Researcher: This site asks a binder to cover exposed hydrophobic side chains on helices while satisfying the polar and charged groups beside them. The target is an anti-anti-sigma regulatory factor from Gammaproteobacteria, and the binder is a nanobody, numbered sequentially along its chain.

Target: MSVETKSSTDGSVTISIRGQFDFGVVNQFRKAYEAHPQARSFCVDMRQTVRIDSSALGMLLNMRLYLGGNRAKIRIINCSNEIRKIFEIAKFEKSFIIESDADVL

Starting nanobody: EVQLVESGGGLVKPGGSLRLSCAASGFSIKGEMMAWFRQAPGKEREFVSAILGGGPTGYADSVKGRFTISRDNAKNSLYLQMNSLRAEDTAVYYCAAVKYLTAEFLKPESVDYWGQGTLVTVSS

Predicted structure:
């Protein structure tokens, strides 16, 4: 599992999570968004995310608080259908912009 | 080896209180979803309360305001404070751990580890 970051010219930063998004990456994830204080928005790319634990929910909420709460612009993209349902149960659409690539057909 | 050992059950009169404990070994509860479920005689095992790895808690509607879930990461232990107990709270209470979430993470089928249970009887 890994956490990687990529900056875009539009001022966004993409944090990509491969494998398990769990407590084992808490330091890597925190450093990923703390290292970009100038970022205008963040995108958490979960295309390669296999599973999450409940601490992943907490890590995303902590990221939001660090970035200014309601002022934070955080998108979560490429979630599997299973992970999307977990976010729905946790009411994450109230705090994050959750995007799906399942709009084909 | 993962073990969850519940204690604190017993006989109590309606309106009374009990505190359940669950000692975990073989893993750290800090990053996990920990939960209490219960099973009354003749009924399916049902969700009571959970605490997530980040700290948020949730409760079944039937216990909201009366039960409080908590944990002590240093003691690797989970607790359920049960107040204003009613006859319908009579059940075997199970400590549960959910390592990775699924879309059914509040259902018994998603639980990875169960304790053996502790009996709570609420009777006049």
């Amino acid at each position: 599992m890994s956490v990687e970051t990529k900056s875009s010219t539009d001022g966004s930063v993409t944090i990509s999570i491969r494998g398990q998004f769990d407590f084992g990456v808490v330091n890597q994830f925190r450093k990923a968004y703390e290292a970009h204080p100038q970022a205008r928005s963040f995108c958490v790319d979960m295309r390669q995310t296999v599973r999450i634990d409940s601490s992943a929910l907490g890590m995303l909420l902590n990221m939001r608080l660090y970035l200014g709460g309601n002022r934070a612009k955080i998108r979560i993209i490429n979630c599997s259908n299973e992970i999307r349902k977990i976010f729905e149960i946790a009411k994450f659409e109230k705090s994050f912009i959750i995007e799906s690539d399942a709009d084909v057909l | 080896e993962v073990q969850l050992v519940e204690s604190g059950g017993g006989l109590v009169k309606p309106g009374g209180s009990l505190r359940l404990s669950c000692a975990a070994s073989g893993f750290s509860i800090k990053g996990e979803m920990m939960a209490w479920f219960r099973q009354a005689p003749g009924k399916e095992r049902e969700f009571v309360s959970a605490i997530l790895g980040g700290g948020p808690t949730g409760y079944a509607d039937s216990v909201k305001g009366r039960f409080t879930i908590s944990r002590d990461n240093a003691k690797n232990s989970l607790y359920l404070q049960m107040n204003s107990l009613r006859a319908e709270d009579t059940a075997v209470y199970y400590c549960a751990a959910v390592k990775y979430l699924t879309a059914e993470f509040l259902k018994p089928e998603s639980v990875d580890y169960w304790g053996q249970g502790t009996l709570v009887t609420v009777s006049s």

How do they meet?

Modeller: All structures and binding effects here are computed estimates, with no experimental test behind them. The nanobody's CDR1 loop meets target F23 and S54, and CDR2 meets target S54 and L57. CDR3 stretches from the target loops around D22 and I52 to the helix bearing I86 and I89. Each variant is built on and compared with the template, the best design so far.

Researcher: What does E to A at position 32 do?

Modeller: It is strongly favored by the calculation. In CDR1, E32 only grazes target S54, whereas A32 forms a backbone hydrogen bond to it, and binder G31 gains bonds there too. The small, uncharged side chain may let the loop settle closer. This variant becomes the template.

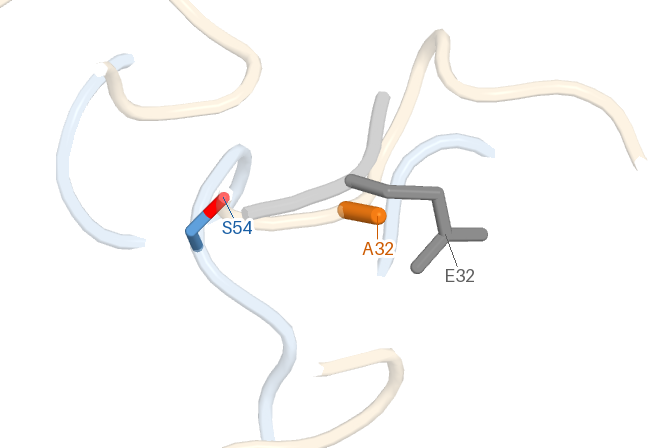
E to A at position 32 beside target S54, with the old side chain gray, the new one orange and the target blue. Only one of the repeated predictions is pictured each time, with dashes for its possible hydrogen bonds; the text follows the consensus of the predictions, so the two can differ.

Researcher: And A to K at position 32, with G to D at position 54?

Modeller: The pair is expected to hurt greatly. K32 keeps the backbone bond to target S54, but binder G31 loses its backbone-to-backbone bond there. In CDR2, D54 gives up glycine's faint contact with target S55, while binder P56 gains contact with target L61. Neither replacement can be blamed alone.

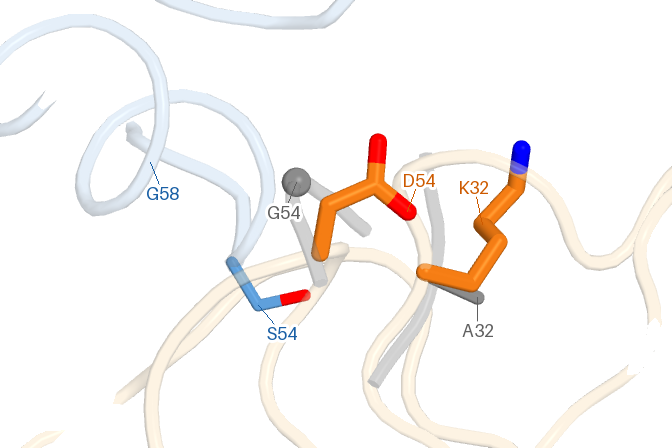
A to K at position 32 and G to D at position 54, with target S54 and G58.

Researcher: In CDR3, what about Y to W at position 100 and T to W at position 102?

Modeller: The calculation strongly disfavors them and finds no reliable binding arrangement. The template's Y100 lies against target Q20, D22, R51, I52 and D53 and hydrogen-bonds to D22, while its T102 skims target E82 and I86. Two bulky indoles may be hard to accommodate, and tryptophan lacks tyrosine's hydroxyl.

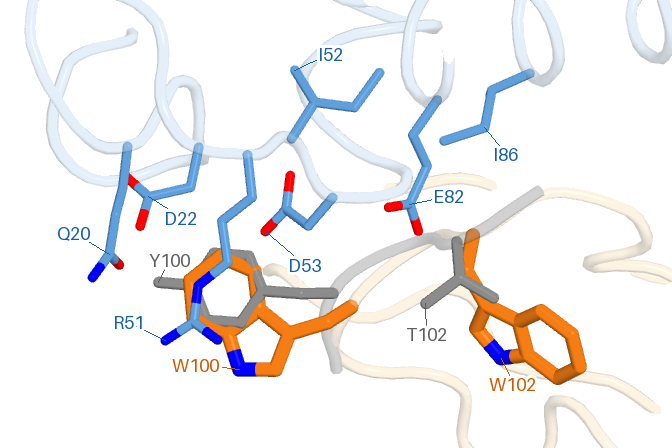
Y to W at position 100 and T to W at position 102, near target D22, R51, E82 and I86.

Researcher: How do A to N at position 32 and M to T at position 33 fare?

Modeller: They are heavily disfavored. Both CDR1 positions make backbone hydrogen bonds to target S54 in the template. New side chains could change the loop's preferred shape, but the variant's placement is too uncertain to tell.

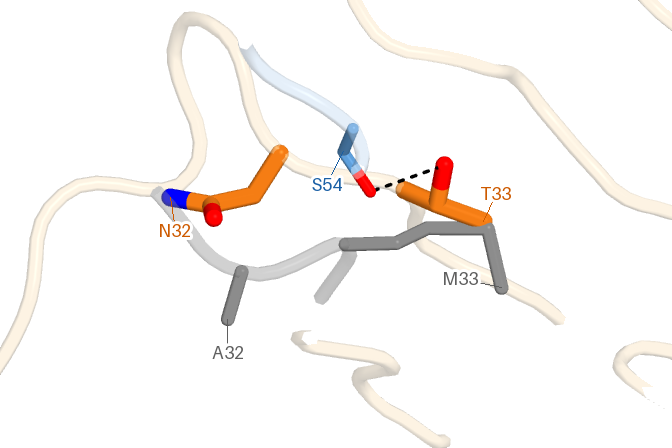
A to N at position 32 and M to T at position 33, beside target S54.

Researcher: What follows from L to N at position 52 with L to T at position 101?

Modeller: That combination is expected to hurt badly, and no dependable complex emerges. Binder L52 normally rests on target S54 and L57. Binder L101 pairs its backbone with target I52 and nestles among I52, D53, S54, L57 and I86. Smaller, polar side chains probably cover this partly hydrophobic surface poorly.

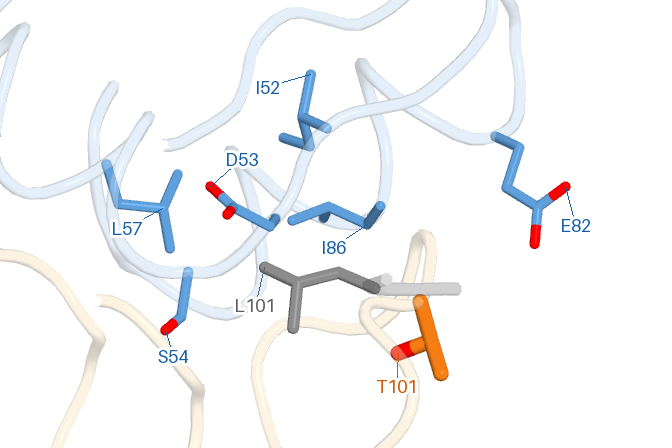
L to T at position 101, overlaid on the template's pose, near target I52, L57 and I86.

Researcher: Take M to I at position 33 and Y to R at position 100.

Modeller: These are strongly disfavored, leaving the binder's position unresolved. Arginine might seem suited to target D22 and D53, but it removes the aromatic ring and brings positive charge near target R51. Branched isoleucine could also disturb the backbone bond from binder position 33 to target S54.

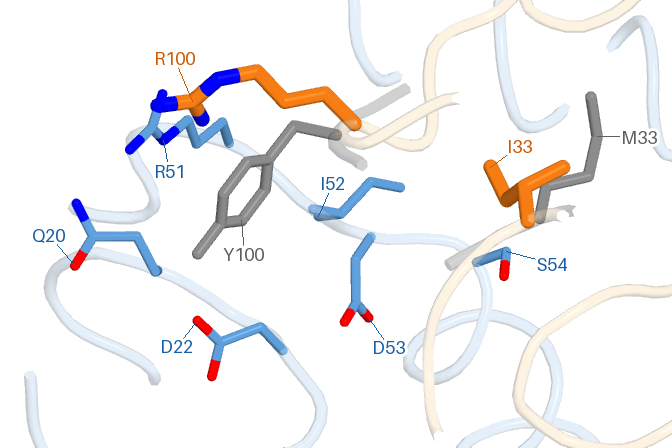
M to I at position 33 and Y to R at position 100, overlaid on the template's pose, near target D22, R51, D53 and S54.

Researcher: What about G to E at position 31 and F to I at position 105?

Modeller: They are expected to hurt considerably. G31's backbone bonds to target S54 and S55 give way to glancing contacts. In CDR3, F105 covers target I86 and I89, but the smaller isoleucine scarcely reaches I89. The binder shifts, and its M33 and L52 lose their contacts with target S54.

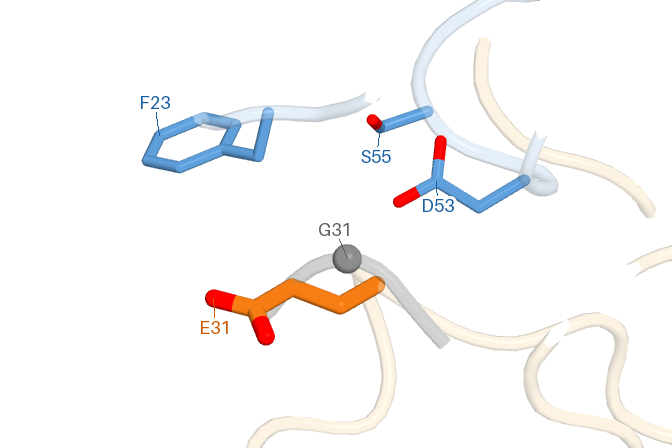
G to E at position 31, with target F23, D53 and S55.

Researcher: And P to L at position 56 alongside Y to A at position 100?

Modeller: The calculation disfavors this by a wide margin, with no trustworthy placement. In CDR2, P56 only brushes target L61. Alanine at position 100 removes the ring and hydroxyl facing the target loops around D22 and R51, a plausible cost, though the two effects cannot be separated.

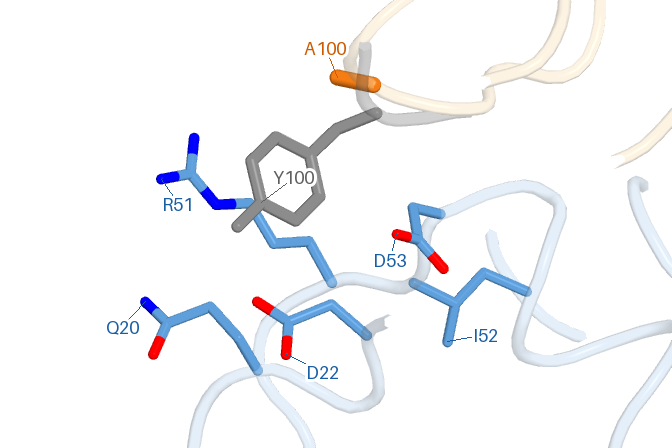
Y to A at position 100, overlaid on the template's pose, near target Q20, D22 and R51.

Researcher: How about G to A at position 53 and K to R at position 99?

Modeller: The pair is disfavored. A53 keeps the backbone bond to target S54 and adds packing against S54 and S55, while binder position 99 still hardly meets target D53. However, binder L52 loses target L57, and binder F105 loses target I86. The added methyl may nudge the binder off those hydrophobic contacts.

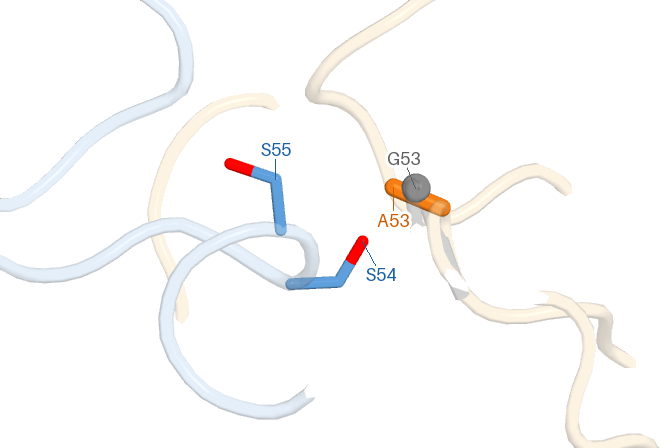
G to A at position 53, beside target S54 and S55.

Researcher: What happens with K to I at position 30 and G to L at position 58?

Modeller: Together they are expected to help. I30 sits against target F23 as lysine does, and binder position 58 has no consistent target contact before or after. Binder P56 gains packing against target G58 and L61, although binder G31 loses its backbone-to-backbone bond with target S54. Isoleucine may suit the aromatic ring better, or leucine may influence CDR2's shape. Both enter the template.

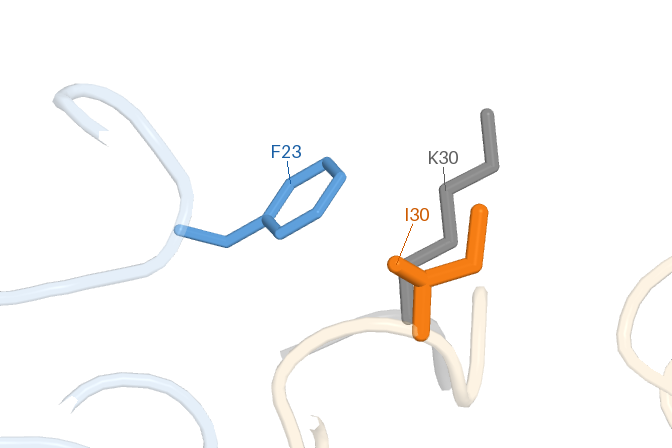
K to I at position 30, beside target F23.

Researcher: Consider G to T at position 53 with Y to Q at position 100.

Modeller: This variant is strongly disfavored and has no convincing bound arrangement. Threonine adds bulk where glycine bonds to target S54. Glutamine can hydrogen-bond, but probably cannot reproduce tyrosine's broad contact with the target loops.

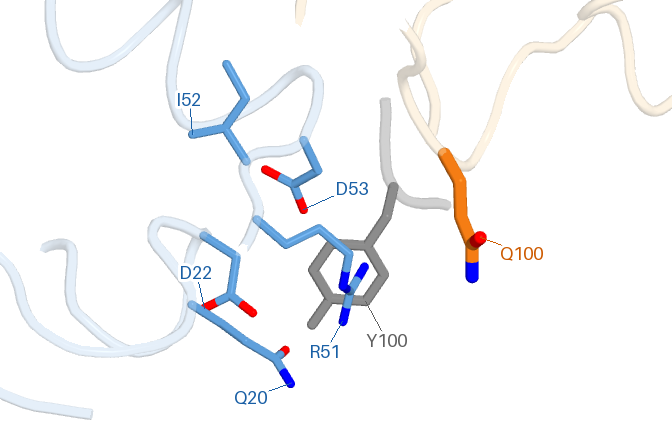
Y to Q at position 100, with target Q20, D22, R51, I52 and D53.

Researcher: And G to S at position 54 with L to F at position 101?

Modeller: They are expected to hurt severely, and the new contacts are uncertain. Binder G54 lightly touches target S54, S55 and G58. Serine could restrict that turn, while a rigid phenyl ring may not fit leucine's place by target L57 and I86.

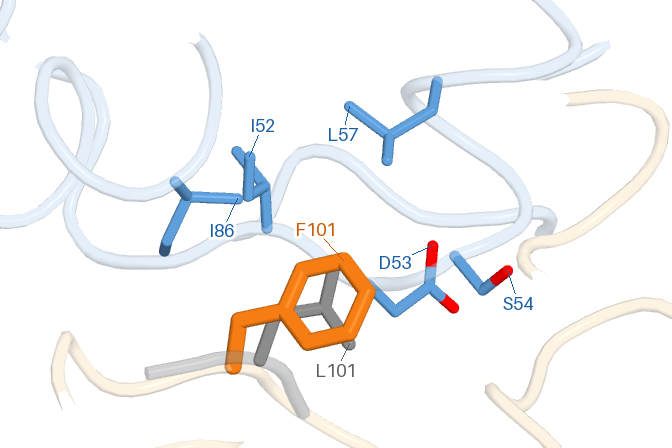
L to F at position 101, among target I52, L57 and I86.

Researcher: What does L to V at position 101 do alone?

Modeller: It is strongly disfavored by the calculation, which can no longer place the binder reliably. Valine is hydrophobic but shorter, and branches nearer the backbone. Leucine's reach may be needed to touch target L57 and I86 while its backbone bonds to target I52.

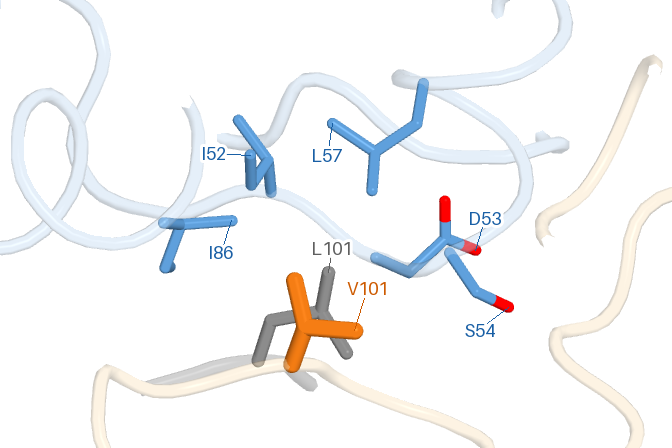
L to V at position 101, among target I52, L57 and I86.

Researcher: How do G to N at position 31 and P to I at position 56 compare?

Modeller: The calculation favors them. Proline contacts target G58 and L61, whereas isoleucine reaches target L57, L61 and F92, plausibly covering that hydrophobic patch better. N31 trades glycine's backbone bond to target S54 for contact with target F23, which binder I30 relinquishes. Binder A32 and M33 also lose their bonds to S54, but binder G53 gains a backbone-to-backbone bond there, and binder A103 gains packing against target E82. The credit belongs to the pair, and both join the template.

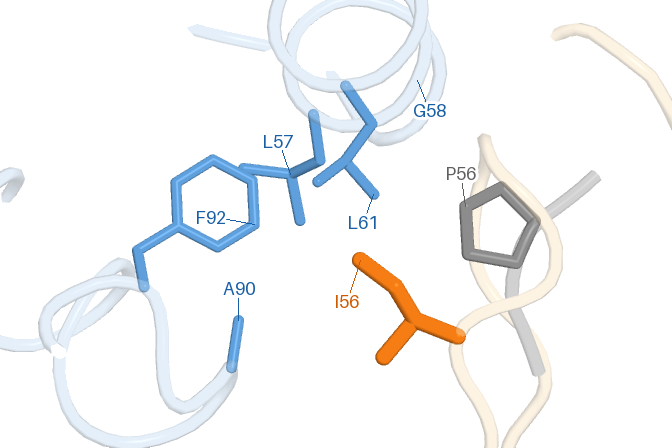
P to I at position 56, with target L57, G58, L61 and F92.

Researcher: What about G to T at position 53 by itself?

Modeller: It is expected to hurt. Threonine adds a hydrogen bond to target S54 and presses against S54 and S55, but the backbone-to-backbone bond disappears. Binder L52 also loses target L57, and binder L101 loses target S54. As with alanine, a side chain here seems to cost contacts elsewhere.

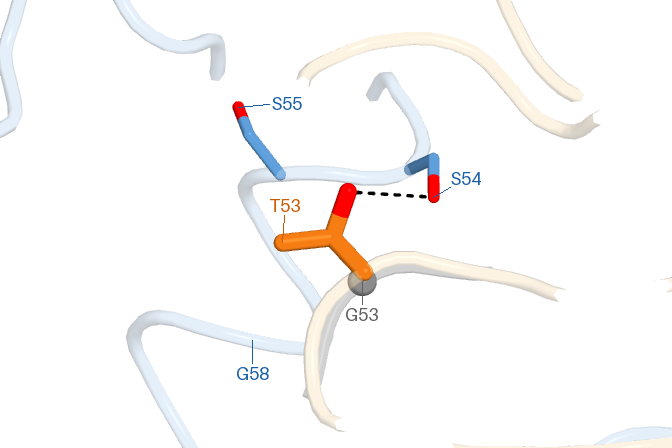
G to T at position 53, beside target S54, S55 and G58.

Researcher: And L to W at position 101?

Modeller: That is heavily disfavored, with no credible placement. Tryptophan is probably too large for leucine's space among target D53, S54, L57 and I86. Taken with valine, this suggests that shape matters as well as hydrophobicity.

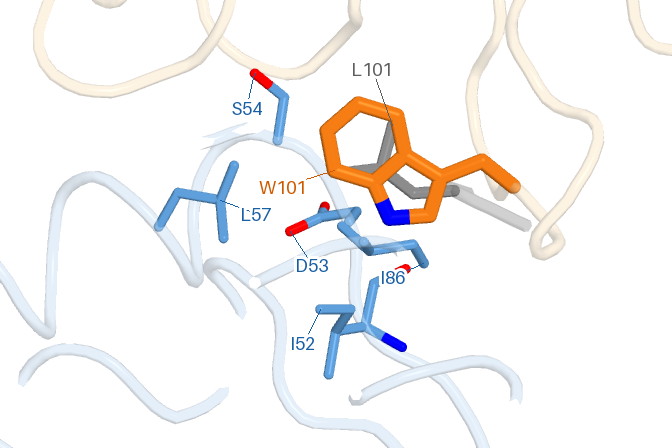
L to W at position 101, among target D53, S54, L57 and I86.

Researcher: What does I to M at position 56 do?

Modeller: It is disfavored. Methionine keeps target L61 and reaches A90, but leaves L57 and F92. Binder L52 also loses target L57, though binder L106 gains target I89. Compact, branched isoleucine may fit this patch better than a flexible chain.

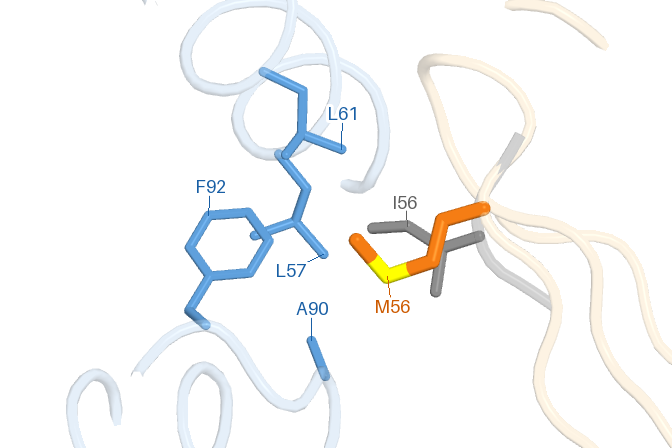
I to M at position 56, with target L57, L61, A90 and F92.

Researcher: Which design ranks highest overall?

Modeller: The template carrying I30, N31, A32, I56 and L58, which the calculation strongly favors over the start.

Its sequence: EVQLVESGGGLVKPGGSLRLSCAASGFSIINAMMAWFRQAPGKEREFVSAILGGGITLYADSVKGRFTISRDNAKNSLYLQMNSLRAEDTAVYYCAAVKYLTAEFLKPESVDYWGQGTLVTVSS

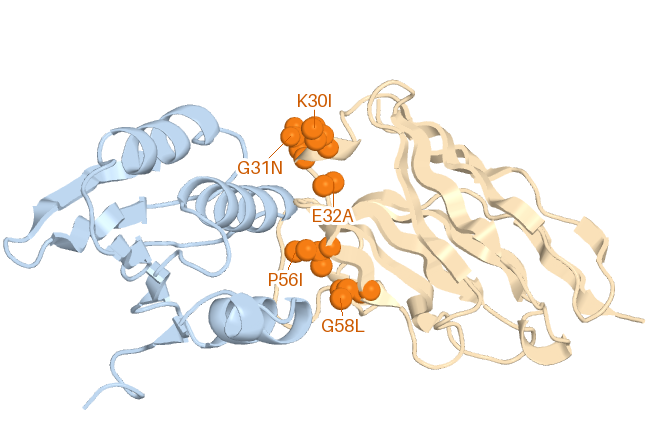
The whole final complex, with the target pale blue, the binder pale orange and side chains that differ from the start as orange spheres.

Researcher: What does this target want from a binder?

Modeller: In CDR3, the predictions favor tyrosine at position 100 against the target loops, leucine at 101 between target L57 and I86, and phenylalanine at 105 over target I86 and I89, with binder A103's backbone bonded to target E82. In CDR2, they favor leucine at 52 and isoleucine at 56 on the patch around target L57, with glycine at 53 bringing its backbone to target S54. In CDR1, they favor small alanine at 32, with N31 beside target F23.

The evidence is clearest at binder positions 32, 53, 56 and 101, where replacements occur alone; the rest relies on paired changes or modelled contacts. The predictions argue against glutamate at 32, added bulk at 53, methionine at 56, giving up tyrosine at 100, and either shrinking or enlarging leucine at 101.